The target is a lipocalin/cytosolic fatty-acid binding domain-containing protein from Planktothrix. Its site combines a largely hydrophobic helix with neighbouring loops that offer backbone hydrogen bonds.

Target sequence: MISPVKIRQDKKLLTKHEFSNIFILRYKLNNDFLMTVQIAGKYTFVSQENFEDYLKAEDVGMIIRNVLASTKPDIVVEIDGDNFTITTVTSLKTIKMSFTLGKEYESDPGTNKIGKYITTFEGSDTLFTQNVEDTSATSSIKFSNDQMIMTMTTNGITATRTFKRA

Starting binder, a 90-residue miniprotein: MSRMSEATKMILELVRKFLDEFEEMAKSNPDPDTVYRDYQKLKREIEEAIEYFERQNDDGDEAQREALKRLYELKEDLDRMMERFMEKNQ

Predicted complex (target, then binder):
């Protein structure tokens, strides 16, 4: 049994700042391990909300956005260290996005427009993507035991697409 | 038939539907400015569809090349419809 008073008297081994950093590091390591095990794999389409309006806000024309909003993609997530490849498979085409966490990359996320992005791991279960040239455009992929939920926002218009683990 | 996906078939069907609607409107609406504006909008929609296939296809997929061919033919059909309208309204 070690009281706070005895710890301070004996050693002065850790400041409050150092203790907080160690606590945060253990939390991140546990979540990174769980996230890696639960993230990679195949997911099938379940549902969506507001996706056609999101595509309209991204300036996708009526014909293409109607067809894209009618698709039911499969998603394949592959992970090698900090390197991710997310493949979206639809009856129209296959879109492959490859990136390294924290590093800028160029990709077409399926809107037929190449953008510049950075994707980071947020919290314990979420990939967050920022368009570096358009601060209003963000997306996230939140993973759980048996599903993932994509949330996409541009110019204040938000859509979701929900997938389940295959 | 594995040459064209359902989504690709939907694109071609929607383009043809809009062409038919444009042709019908042009017969019933004598205002050339409205007809030209609608022509420009539909032409841009077809061009977006063409760009979608051209930008995304690296594999030499025969179905995708056939879809592009049909889209270019539909774009030419639209141009001819507009030319015929302009000739009648000189």

All structures and outcomes here are computed, and none has been checked by experiment. Each design is compared with the template, the best binder up to that point.

## Design 1: position 53

Q: What does Phe53Leu do in the binder's second helix?

A: It comes out ahead in the prediction and becomes the template. Phenylalanine packs against target Leu92, whereas leucine only grazes it, and binder Met10 gains contact with target Val67. The smaller side chain may let the helices settle more comfortably.

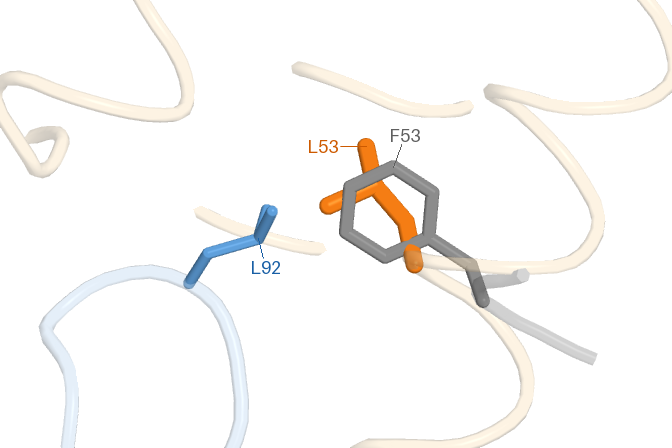
Phe53Leu beside target Leu92, with the old side chain gray, the new one orange and target residues blue. Dashes in these pictures mark polar contacts in a single prediction; the text follows the consensus of the predictions, so the two can differ.

## Design 2: positions 14, 18 and 45

Q: How does Leu14Ile + Phe18Trp + Glu45Asn fare?

A: It scores below the template. Ile14 only brushes target Ile63 and Asn66, where leucine packs, while Trp18 keeps phenylalanine's partners, target Met62 and Ile63. Asn45 retains a hydrogen bond to the target backbone at Met62 but loses the one at Ile63. Either loosened contact could matter.

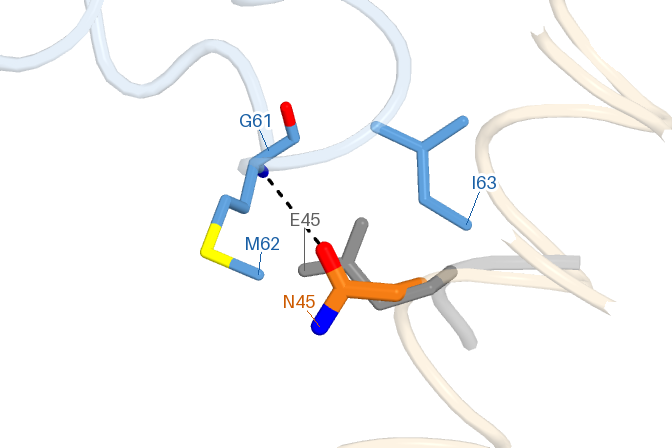
Glu45Asn beside target Gly61, Met62 and Ile63.

## Design 3: positions 5, 14 and 56

Q: What follows from Ser5Met + Leu14Ser + Gln56Arg?

A: The binder is far less likely to bind, by the model. Methionine cannot replace serine's hydrogen bond to the backbone of target Ser91. Small, polar Ser14 gives up packing on target Ile63 and Asn66, and Arg56 barely reaches target Lys93, which glutamine lies against. All three positions lose contact, so none can be singled out.

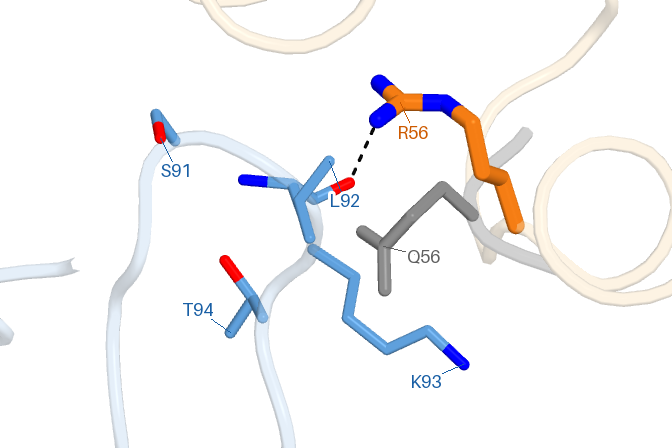
Gln56Arg near target Ser91, Leu92 and Lys93.

## Design 4: positions 45 and 55

Q: Both charges are preserved in Glu45Asp + Arg55Lys; what is the effect?

A: The pair is predicted to be helpful and joins the template. Asp45 still packs on target Gly61 and Ile63, without glutamate's backbone hydrogen bonds. Lys55 trades a salt bridge with target Asp108 for a hydrogen bond to the backbone of target Asn112. Binder Ile11 and Val15 gain target Ile63, and binder Ala49 gains target Ile64, suggesting that closer hydrophobic packing outweighs the polar losses.

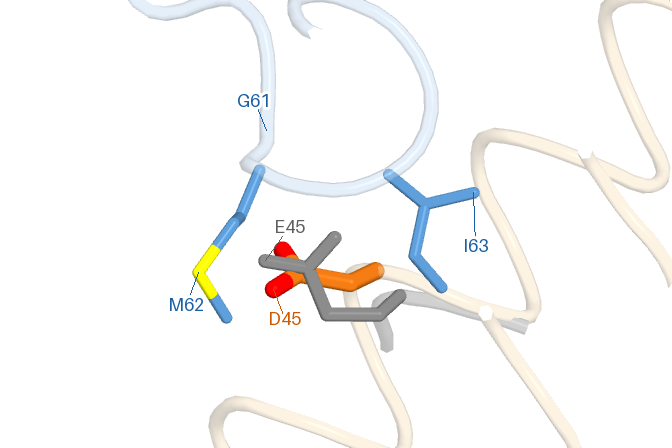
Glu45Asp beside target Gly61, Met62 and Ile63.

## Design 5: positions 14, 53 and 56

Q: Where does Leu14Phe + Leu53Phe + Gln56Ala land?

A: It comes out behind in the prediction. Phe14 packs more firmly than leucine on target Asn66 and Val67, but Phe53 has no lasting target contact, and Ala56 loses glutamine's hydrogen bond to the backbone of target Leu92. These losses may outweigh the extra packing.

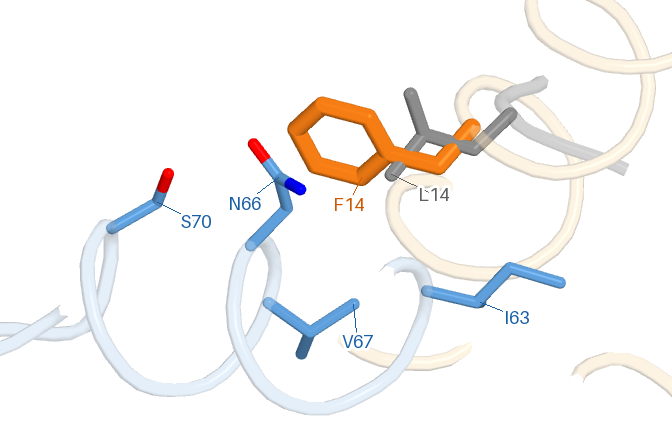
Leu14Phe among target Ile63, Asn66, Val67 and Ser70.

## Design 6: positions 5, 7 and 58

Q: What comes of Ser5Asn + Ala7Ser + Asp58Asn?

A: This design scores above the template and replaces it. Asn5 keeps the hydrogen bond to the backbone of target Ser91 and adds packing there. Ser7 brings a hydroxyl that alanine lacks, adding hydrogen bonds to target Ser91 and the backbone of target Leu92. Position 58 stays off the interface. The richer network plausibly explains the gain, though no swap is tested alone.

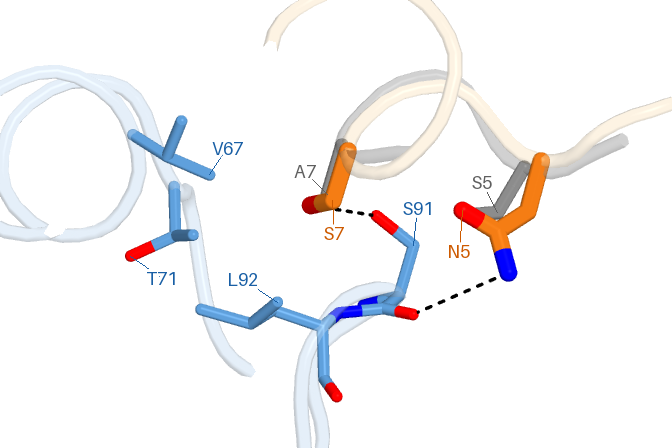
Ser5Asn and Ala7Ser near target Ser91 and Leu92.

## Design 7: positions 14 and 30

Q: What does the model make of Leu14Val + Pro30Thr?

A: The pair is predicted to be very harmful. Val14 touches target Ile63 and Val67 as well as leucine's partner, Asn66, but binder Asn5 and Ser7 each lose a contact with target Ser91. Position 30 lies in a loop and has no steady target contact with either residue.

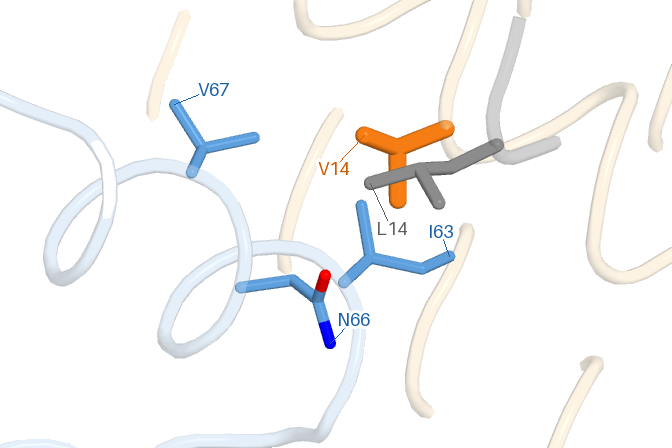
Leu14Val beside target Ile63, Asn66 and Val67.

## Design 8: position 8

Q: How does Thr8Ile, in the first helix, compare?

A: It scores below the template. Neither side chain holds a target contact, yet the neighbouring binder residues Asn5 and Ser7 lose hydrogen bonds to target Ser91. The effect seems indirect, perhaps a shift at the start of the helix.

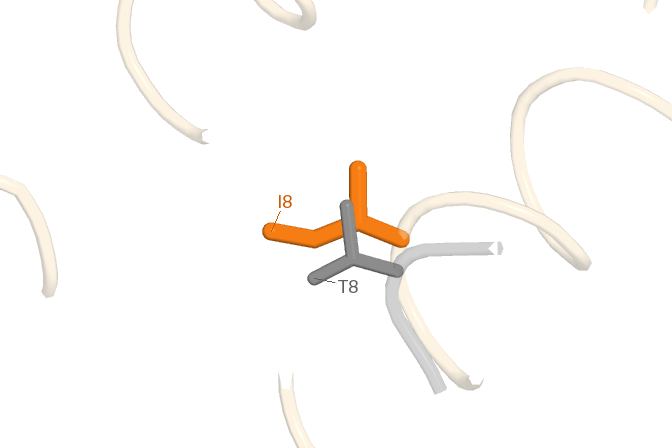
Thr8Ile, with no target residue close enough to draw.

## Design 9: position 14

Q: What does Leu14Val do by itself?

A: It falls far behind in the prediction, so this swap is enough to account for design 7. Valine again touches more target residues than leucine, while binder Asn5 and Ser7 lose hydrogen bonds to target Ser91. Short, beta-branched valine suits helices less well and may reseat this one at the expense of those bonds.

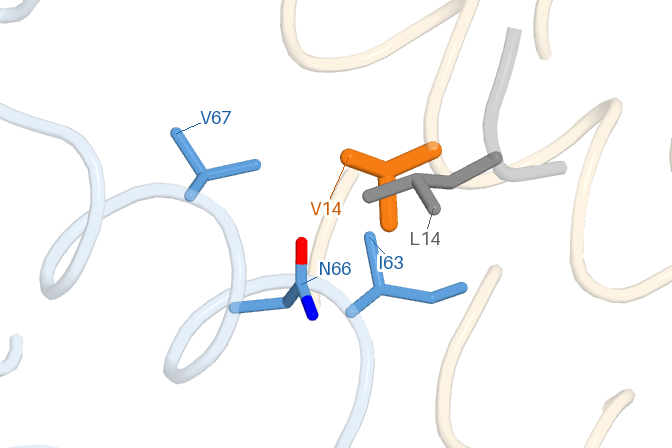
Leu14Val alone, with target Ile63, Asn66 and Val67.

## Design 10: positions 48 and 53

Q: What is the result of Glu48Arg + Leu53Met?

A: By the model, the binder is less likely to bind. Arg48 forms a salt bridge and a backbone hydrogen bond with target Asp59, but abandons glutamate's packing on target Val60 and Ile64 and its bond to the backbone of target Gly61. Met53 loses leucine's light touch on target Leu92. The new charge pair apparently does not compensate.

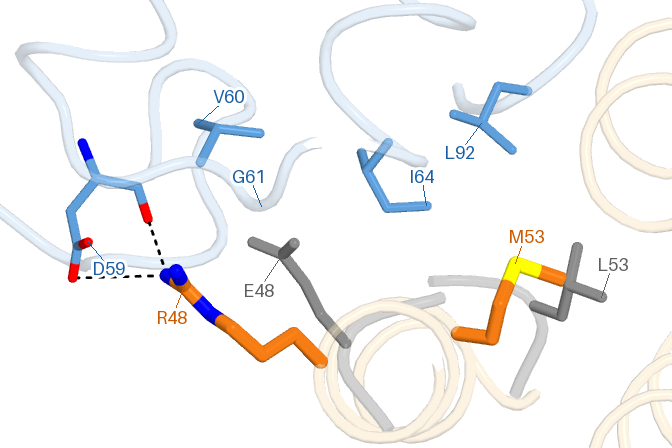
Glu48Arg and Leu53Met with target Asp59, Val60, Gly61, Ile64 and Leu92.

## Design 11: positions 10, 14 and 56

Q: How does Met10Phe + Leu14Val + Gln56Ser perform?

A: The combination is predicted to be harmful. Phe10 keeps methionine's contacts with target Val67 and Ser70 but loses Asn66, and short Ser56 drops glutamine's backbone bonds to target Ser91 and Leu92. With Val14 present, binder Asn5 and Ser7 again lose bonds to target Ser91, making valine a likely contributor.

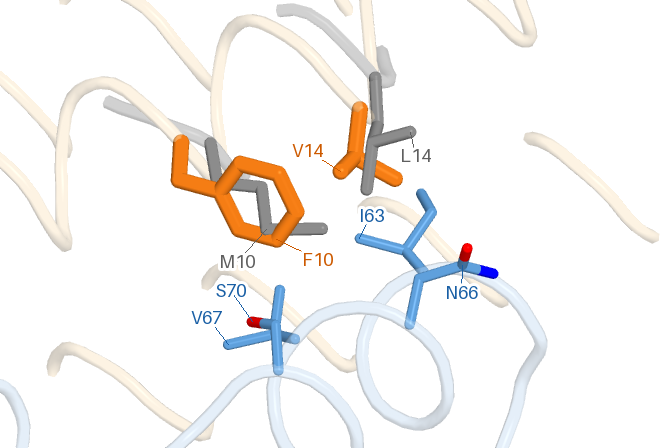
Met10Phe and Leu14Val along target Ile63, Asn66, Val67 and Ser70.

## Design 12: position 48

Q: Glu48Asp shortens the side chain by one carbon; with what result?

A: It scores far below the template. Glutamate packs on target Val60 and Ile64 and hydrogen bonds to the backbone of target Gly61, while aspartate barely reaches Gly61. Binder Tyr52 also loses its hold on target Thr111. Since the charge is unchanged, reach appears to be what matters.

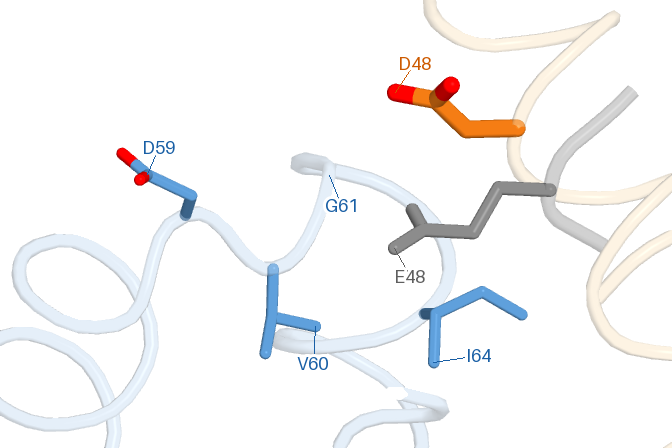
Glu48Asp near target Asp59, Val60, Gly61 and Ile64.

## Design 13: positions 33, 56 and 59

Q: What happens with Asp33Lys + Gln56Ser + Asp59Ile?

A: The set is predicted to be harmless but no improvement, so the template stays. Binder positions 33 and 59 remain off the interface. Ser56 packs on target Leu92 without glutamine's hydrogen bonds, and binder Ser7 loses bonds too. A new backbone-to-backbone bond between binder Asn57 and target Leu92 may offset this.

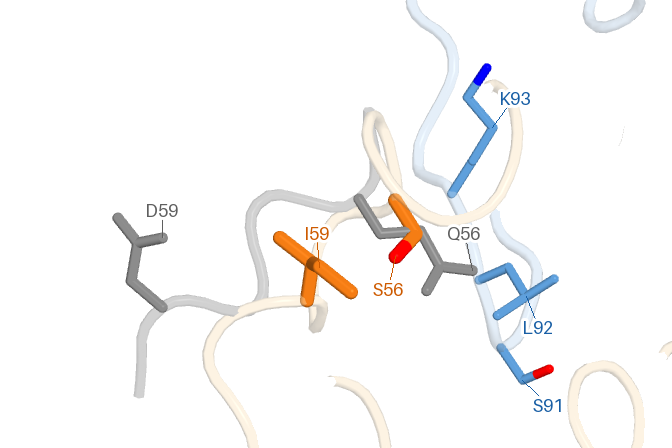
Gln56Ser and Asp59Ile, with target Ser91, Leu92 and Lys93.

## Design 14: positions 33 and 51

Q: What is the effect of Asp33Lys + Glu51Ser?

A: It comes out level in the prediction and is not kept. Lys33, like aspartate, makes no steady target contact. Ser51 hydrogen bonds to target Asn112, which glutamate only skims, but the added bond brings no evident benefit.

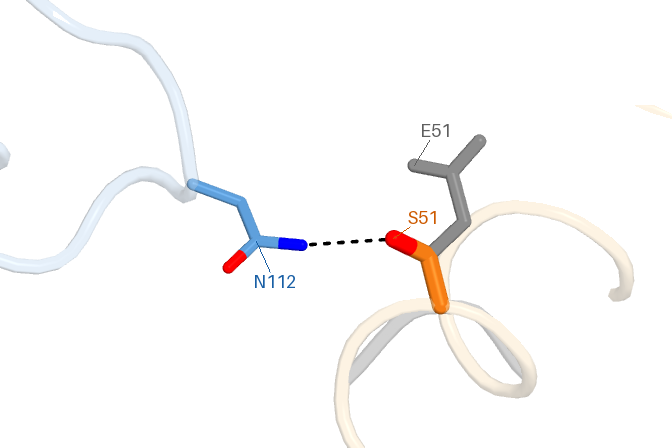
Glu51Ser beside target Asn112.

## Design 15: position 15

Q: How does Val15Ala fare?

A: The binder is about as likely to bind, by the model, and the template is unchanged. Both side chains only graze target Ile63, so trimming this one probably removes little.

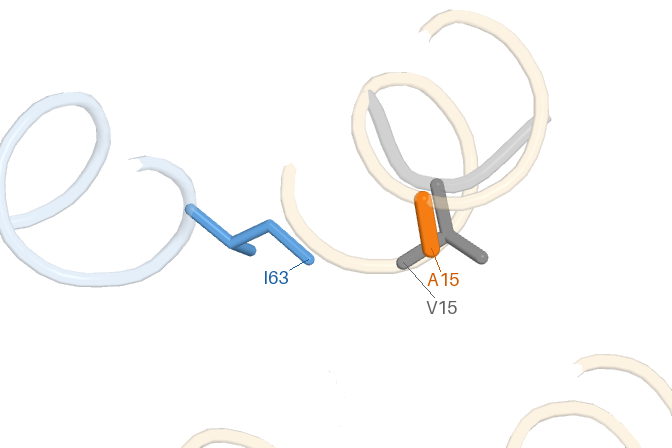
Val15Ala beside target Ile63.

## What the target wants

Design 6 is the best overall and scores far above the start, with a confidently predicted interface. It carries Ser5Asn + Ala7Ser + Glu45Asp + Phe53Leu + Arg55Lys + Asp58Asn.

Its sequence: MSRMNESTKMILELVRKFLDEFEEMAKSNPDPDTVYRDYQKLKRDIEEAIEYLEKQNNDGDEAQREALKRLYELKEDLDRMMERFMEKNQ

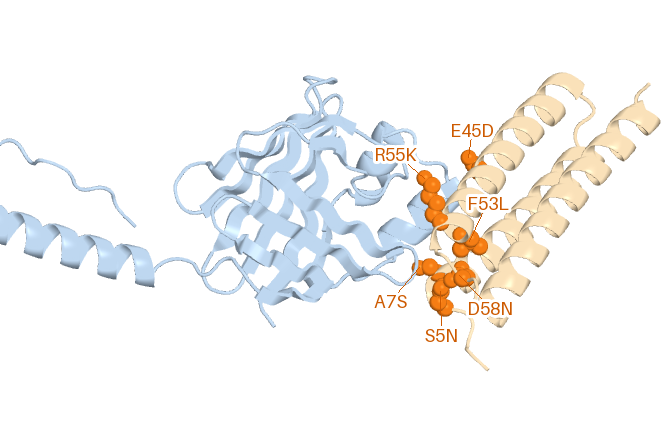
The whole final complex, with the target pale blue, the binder pale orange and side chains that differ from the start as orange spheres.

The predictions favor hydrophobic side chains at binder positions 10, 11, 14 and 18, covering the target helix from Met62 to Ser70, with leucine at 14. They also favor small polar residues at 5 and 7 that hydrogen bond to the target's Ser91–Leu92 loop. Binder Gln56 bonds there too, though it seems replaceable when other bonds compensate.

On the binder's second helix, the preferred arrangement has a long glutamate at 48 reaching target Gly61, leucine rather than phenylalanine at 53, and the Asp45 and Lys55 pair. Tyr52, never swapped, spans target Ile64, Leu92 and the Gly110–Asn112 loop. Binder positions 15, 33 and 51 appear tolerant. The clearest things to avoid are valine at 14, aspartate at 48 and isoleucine at 8, each predicted to be harmful on its own.